# Reading a nanobody interface on a fungal TUDOR domain protein

The starting design is a 116-residue nanobody set against the strands and loops of the hypervirulence associated protein TUDOR domain-containing protein from Eurotiales.

Target: MPAFQTGQRVTYKPVGGRESHTSESVGVIRDVSTHNTTMTGRMVEASQEEPRYEIENEHTRKRSAVKESNILGPAE

Starting binder: QLQLVESGGGLVQAGGSLRLSCTASGSTYDMGWFRQGPGKEREFVAVILRSSGKTYYVDSVKGRFTISRDNAKNTLYLQMNSLKSEDTAVYYCAAIRSRLGRWSYWGKGTRVTVSS

Computed backbone of the complex, before any changes:
């Protein structure tokens, strides 16, 4: 079951994992999938145990398809 | 398996305060609080990251709620001040057990009711 829902504003890492030193971003979840689907024009794998999230960066407006582990928490 | 047990919920008047606790039965990675209000979807409220100790809050609670943890006691806290009726919800403690993890471990929740 996904921990996050469409419309939620979150802090996430679009590149790298939770423990990486890559930049944090803030975005809004635009889609959540628990089935294989297309996000950002690409096929992404998803399941109930590994949901996939399409997040729109609130500053750049770019969308990323990320795993739940890339979502750090709510947005400040 | 890992168990999370919340406590500290109750009925409180608007403007009041409550402190929630969550005791984990073993070590955890990141921990956080979620809530589900009447007729609403569950939302992420606050997180504290294990490695850095950084905290993040949903905008509606910034400045009013403080998340903290005591790793020696495996206990997570949420100090809730200046409570509003829209804070009425069941509050869930949740945890990630590994660095690759999903929010897979959840408490049964503790009810907070804020009366006007």
């Amino acid at each position: 079951m996904p921990a996050f829902q469409t419309g939620q504003r979150v802090t996430y890492k679009p590149v790298g994992g939770r423990e990486s030193h890559t930049s944090e971003s803030v975005g809004v979840i635009r889609d959540v999938s628990t089935h294989n689907t297309t996000m950002t024009g690409r096929m992404v794998e998803a399941s109930q145990e590994e949901p996939r999230y399409e997040i729109e960066n609130e500053h750049t407006r770019k969308r990323s398809a990320v795993k739940e582990s890339n979502i750090l928490g709510p947005a400040e | 398996q890992l168990q999370l047990v919340e406590s500290g919920g109750g009925l409180v008047q608007a403007g009041g305060s409550l402190r929630l606790s969550c005791t984990a039965s073993g070590s955890t990675y990141d921990m956080g609080w979620f809530r589900q209000g009447p007729g609403k979807e569950r939302e992420f409220v606050a997180v504290i990251l294990r490695s850095s100790g950084k905290t993040y809050y949903v905008d509606s609670v910034k400045g009013r709620f403080t998340i903290s943890r005591d790793n020696a006691k495996n206990t997570l806290y949420l100090q809730m001040n200046s409570l509003k009726s829209e804070d009425t919800a069941v509050y869930y403690c949740a945890a990630i057990r590994s660095r690759l993890g999903r929010w897979s471990y959840w408490g049964k929740g503790t009810r907070v009711t804020v009366s006007s």

Structures and binding outcomes alike come from a computational model, not from measurement. Numbering is sequential along each chain and follows no antibody scheme.

The binder's F34, F44, Y56 and W103 cover a surface that includes target A3, F4, T11 and P74. Binder Y29, D30, S51, I96 and R99 meet the target loop carrying R18 and E19, while binder R102 reaches the target's acidic E49, E50 and E68. Each candidate is built on the current lead, the best design so far, and compared with it.

## The strand face and its flanking loops

The first candidate is S51T+Y56N. Binder S51 hydrogen-bonds to target E19, while Y56 rests on target T11 and P74 and hydrogen-bonds to E24. Against the current lead, the pair likely loses heavily on binding. No reliable pose emerges, so the cause is uncertain, but asparagine may be too small and polar to replace the ring.

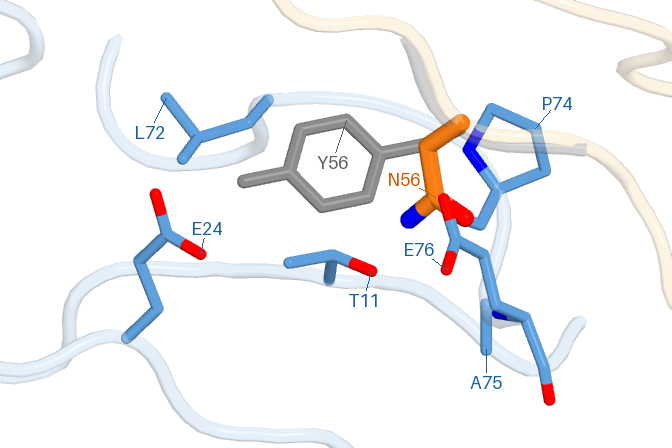
Y56N laid onto the earlier pose, with the old side chain gray, the new one orange, and target residues including T11, E24 and P74 blue. Each close-up shows one of several predicted models, with close polar atoms joined by dashes; the discussion ignores those that don't recur across predictions.

Y29M+T55R replaces a tyrosine that lies against and hydrogen-bonds to target E19, and a threonine that grazes target E76. In silico, affinity is on par with the current lead, which stays. M29 only brushes E19 and R55 finds no steady partner, suggesting that the tyrosine's hydrogen bond is dispensable.

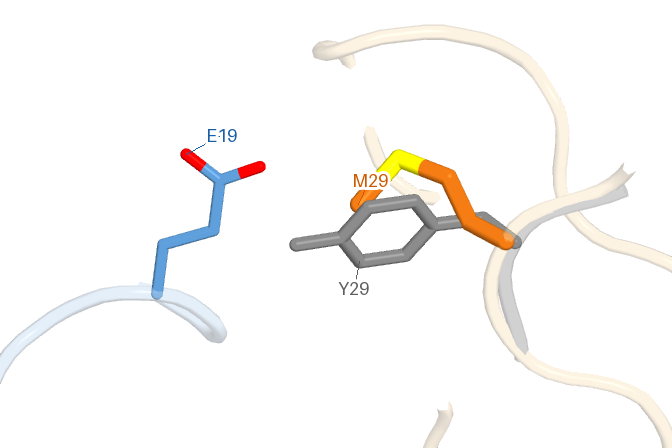
Y29M beside target E19.

S51N+R102G changes the serine at target E19 and an arginine that bonds to the target's E49 backbone, leans on E49 and E68, and pairs with E50. Introduced into the binder, these swaps compromise predicted affinity. N51 still reaches E19, but G102 hardly meets the acidic patch, and contacts with target Q5 and Q8 disappear. Losing the arginine's charge and reach is a plausible cause.

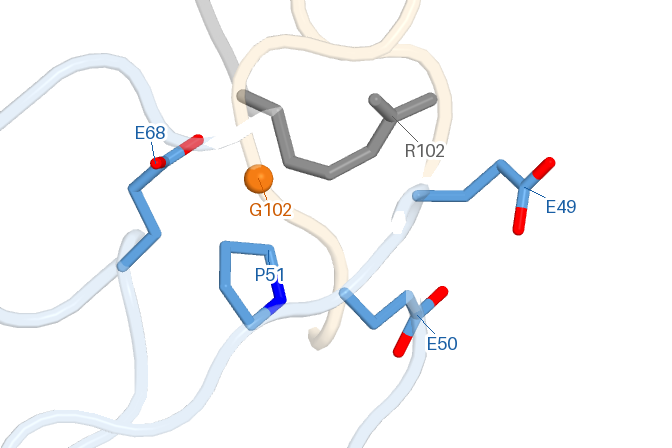
R102G with target E49, E50, P51 and E68.

Y56G+R102T replaces both the ring over target T11 and P74 and the arginine at the acidic patch. This candidate likely binds far more weakly than the current lead. The model cannot place it confidently, perhaps because separate footholds shrink together.

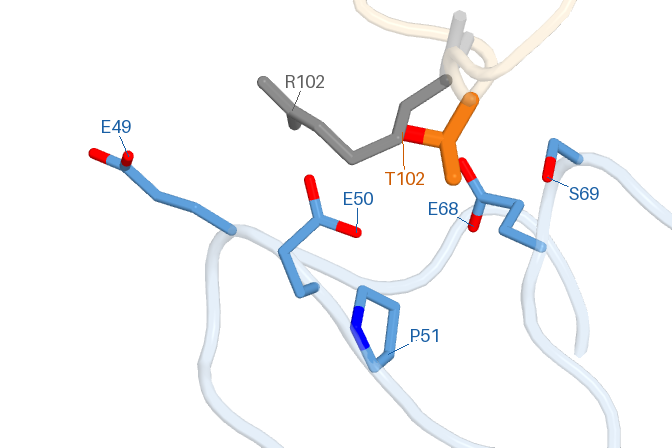
R102T laid onto the earlier pose, near target E49, E50 and E68.

Y56N+R99W alters the same tyrosine along with an arginine lying against target E19. Computed affinity declines steeply. There is no dependable pose to inspect, though the result again suggests that asparagine suits binder position 56 poorly.

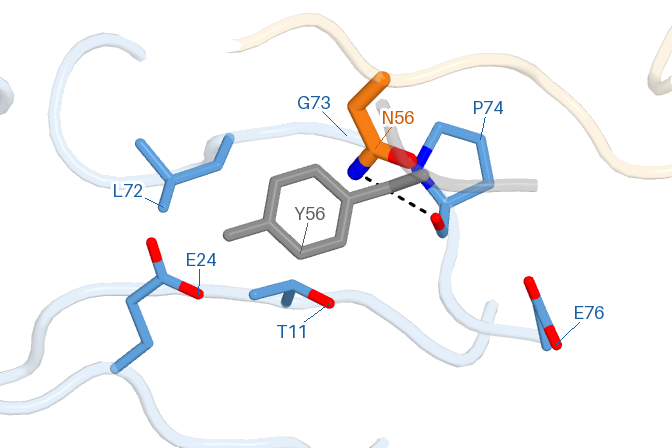
Y56N among target T11, E24, L72 and P74.

S51G+G101I removes the hydroxyl that bonds to target E19 and enlarges a glycine that skims target S69. Predicted affinity is severely compromised. With no trustworthy pose, contacts cannot explain why, although adding or removing glycine can change the shapes a loop prefers.

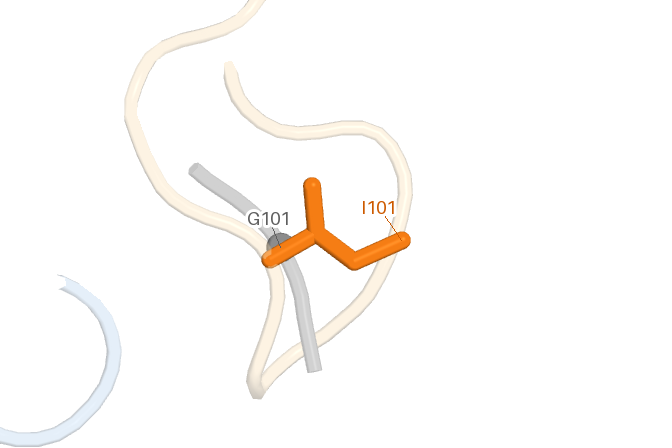
G101I laid onto the earlier pose, with no target residue close enough to draw.

L49A+L100K changes leucines that make only glancing contact, L49 with target R18 and L72, and L100 with target S69. The pair likely ties with the current lead and is not kept. A49 has no steady contact and K100 stays peripheral. Small gains elsewhere, including binder Y56 against target L72, may offset any loss.

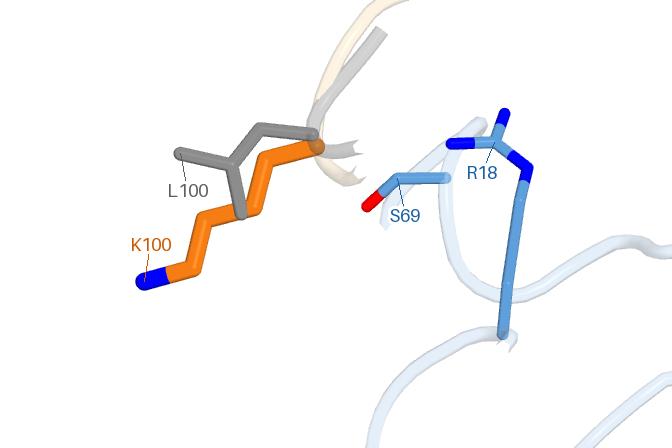
L100K near target R18 and S69.

S51K+Y56L returns to the serine at target E19 and the tyrosine at target T11, E24 and P74. In silico, affinity improves, and both swaps enter the current lead. K51 forms a salt bridge with E19, while L56 covers target T11, G73 and P74 without the E24 hydrogen bond. Binder R102 also gains bonds to target M1 and E68. Charge pairing and nonpolar fit may both help, but their shares cannot be separated.

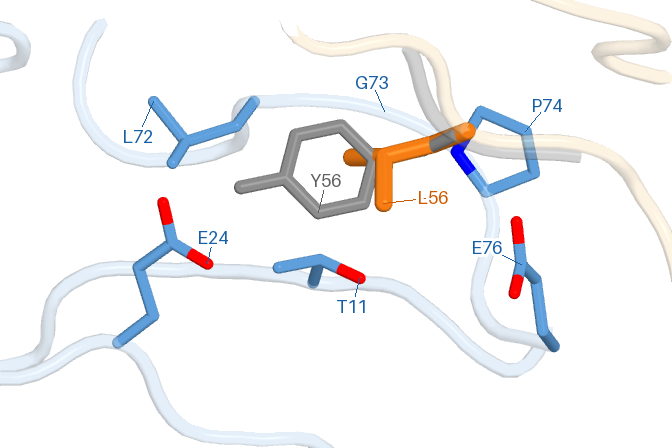
Y56L with target T11, E24, G73 and P74.

## Around the target's G17 to E19 loop

In the current lead, binder R99 forms a salt bridge with target E19, and L100 grazes target S69. Introducing R99D+L100F improves predicted affinity, and both swaps are carried forward. D99 nestles against target G17 and R18 and hydrogen-bonds to the backbone of R18 and E19, while F100 settles on G17. An acid near a glutamate looks unpromising, but a short carboxylate can accept hydrogen bonds from backbone NH groups, which may outweigh the repulsion.

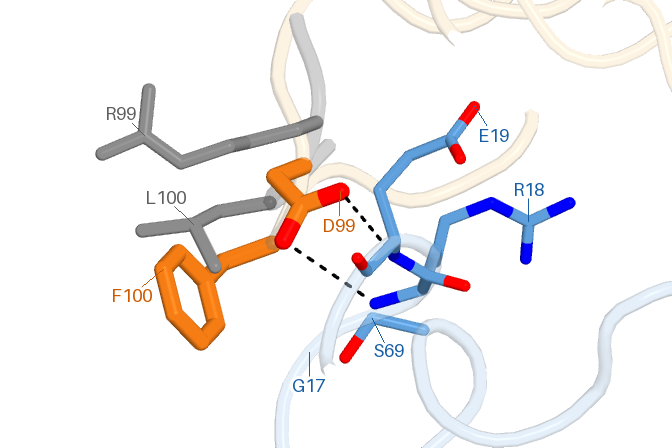
R99D+L100F beside target G17, R18, E19 and S69.

S52T+S98G changes serines with different roles: S52 hydrogen-bonds to target E19, whereas S98 has no steady target contact. Against the current lead, the pair likely loses by a wide margin. Neither new residue holds the target, and binder L49, K51 and D99 lose contacts with its loop. Threonine's extra methyl may crowd the site, or glycine may loosen the neighbouring binder loop.

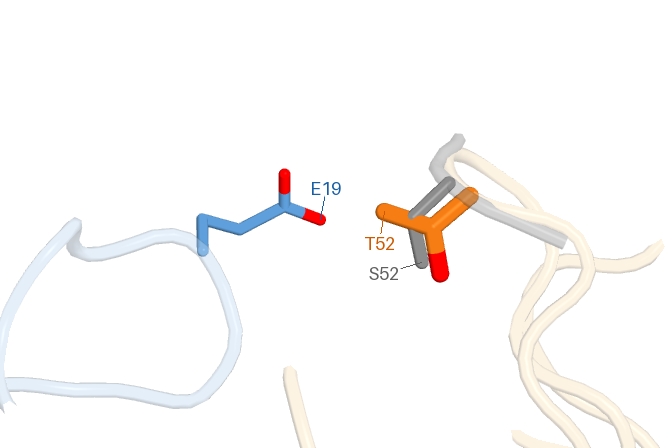
S52T near target E19.

D30L+S52I replaces that same S52 and an aspartate that pairs with target R18 while sitting close to E19. Computed affinity drops sharply, and no convincing pose is found. Any relief of repulsion from E19 seems too small to pay for removing these polar groups.

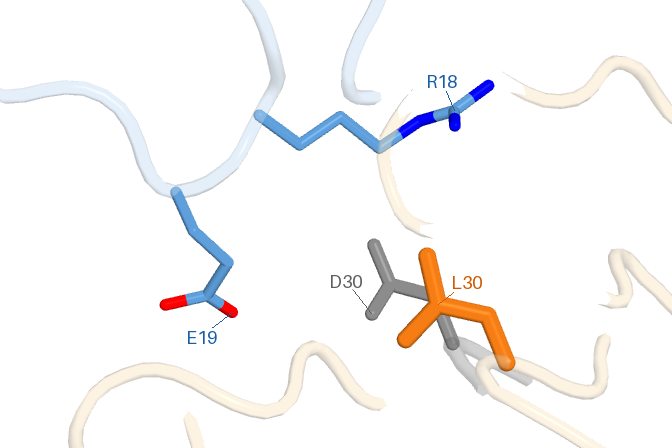
D30L beside target R18 and E19.

K51R+S104N changes a lysine that now lies against target E19 with a backbone hydrogen bond, and a serine with no steady target partner. Predicted affinity improves, making this the current lead. R51 keeps the lysine's contacts, N104 stays unengaged, and binder Y57 gains a backbone hydrogen bond to target E76 as binder R42 loses its bond to target P2. The contacts do not clearly explain the gain.

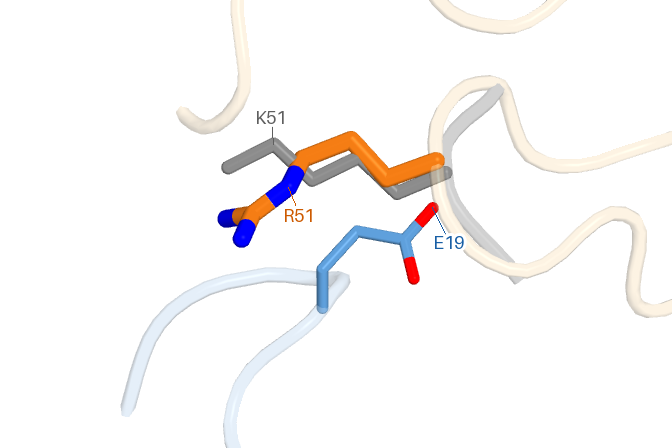
K51R beside target E19.

## Across the loop and the strands

L56R+F100L alters the leucine covering target T11, L72, P74 and E76, and the ring on target G17. The pair likely binds far less well than the current lead. R56 gains a salt bridge to target E24 but leaves L72, and L100 no longer covers G17. The new charge pair apparently cannot compensate for the lost packing.

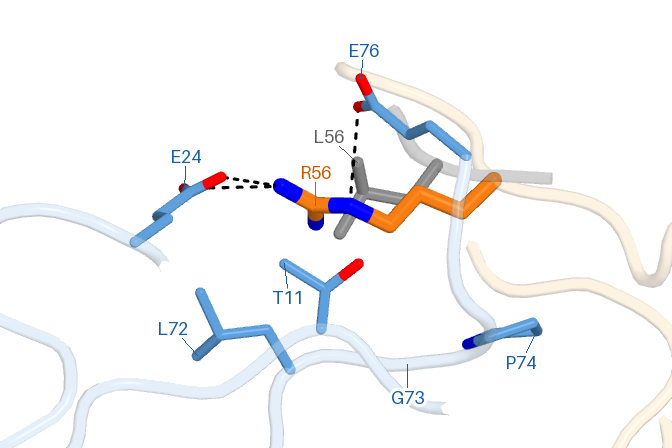
L56R among target T11, E24, L72 and P74.

D99E+F100D changes the aspartate holding the target loop's backbone and the ring on target G17. In silico, affinity falls far below the current lead. Both new residues merely brush the target. Glutamate may be too long for the backbone bonds, and D100 trades a broad nonpolar surface for more negative charge.

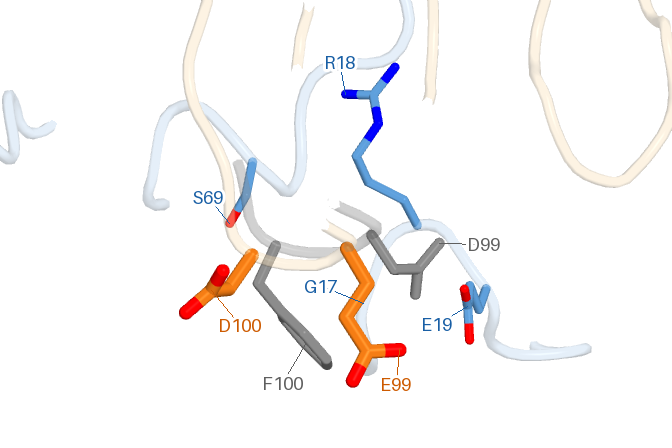
D99E+F100D with target G17, R18, E19 and S69.

L49Y+S52T changes residues that meet target E19, L49 by packing and S52 by hydrogen bonding. Together the swaps greatly compromise predicted affinity. No reliable pose results, but every candidate with a branched residue at binder position 52 has fared poorly, hinting at limited room.

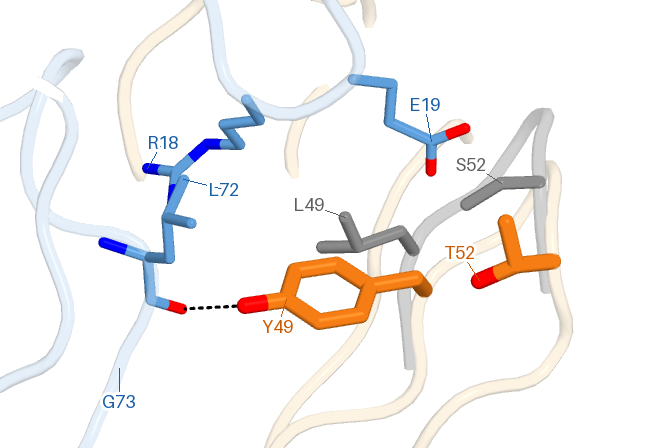
L49Y+S52T near target R18, E19, L72 and G73.

K54N+I96N replaces the lysine paired with target E24 and the isoleucine lying against target R18. Against the current lead, it likely loses heavily on binding. Its placement is uncertain, though asparagine would supply neither the charge nor the nonpolar surface removed.

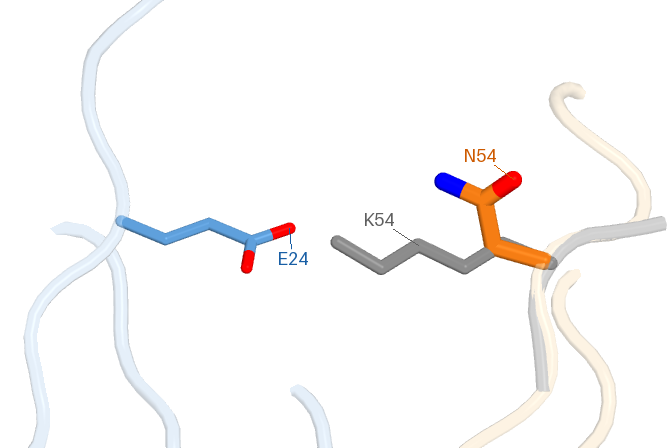
K54N laid onto the earlier pose, near target E24.

## What this target wants

The best design overall carries S51R+Y56L+R99D+L100F+S104N. It is predicted to bind far better than the start, with a confidently modelled interface.

Final binder: QLQLVESGGGLVQAGGSLRLSCTASGSTYDMGWFRQGPGKEREFVAVILRRSGKTLYVDSVKGRFTISRDNAKNTLYLQMNSLKSEDTAVYYCAAIRSDFGRWNYWGKGTRVTVSS

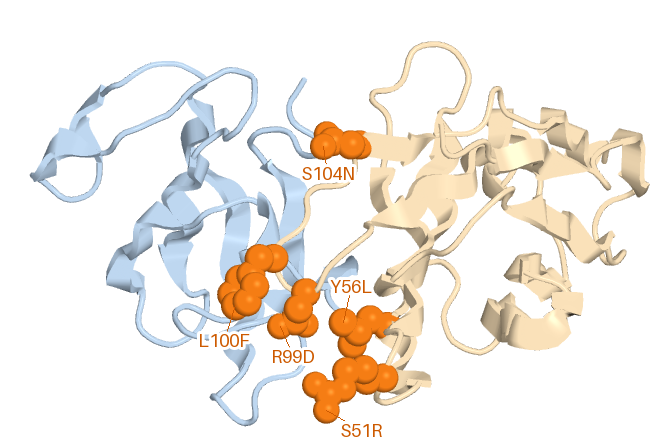
The whole final complex, with the target pale blue, the binder pale orange and side chains that differ from the start as orange spheres.

Because swaps came in pairs, preferences at single positions are inferences. Around the target's G17 to E19 loop, the predictions favor a long, positive side chain at binder position 51, serine at 52, aspartate at 99 and an aromatic ring at 100, with binder D30 and I96 holding target R18.

On the strand face they favor leucine at binder position 56 and lysine at 54, opposite target E24. Binder R102 serves the acidic patch, while F34, F44 and W103, never varied here, cover target F4. Binder positions 29 and 55 appear more tolerant.

The predictions disfavor glycine, asparagine or arginine at binder position 56, branching at 52, shortening R102, and giving up close packing or backbone hydrogen bonds for added charge.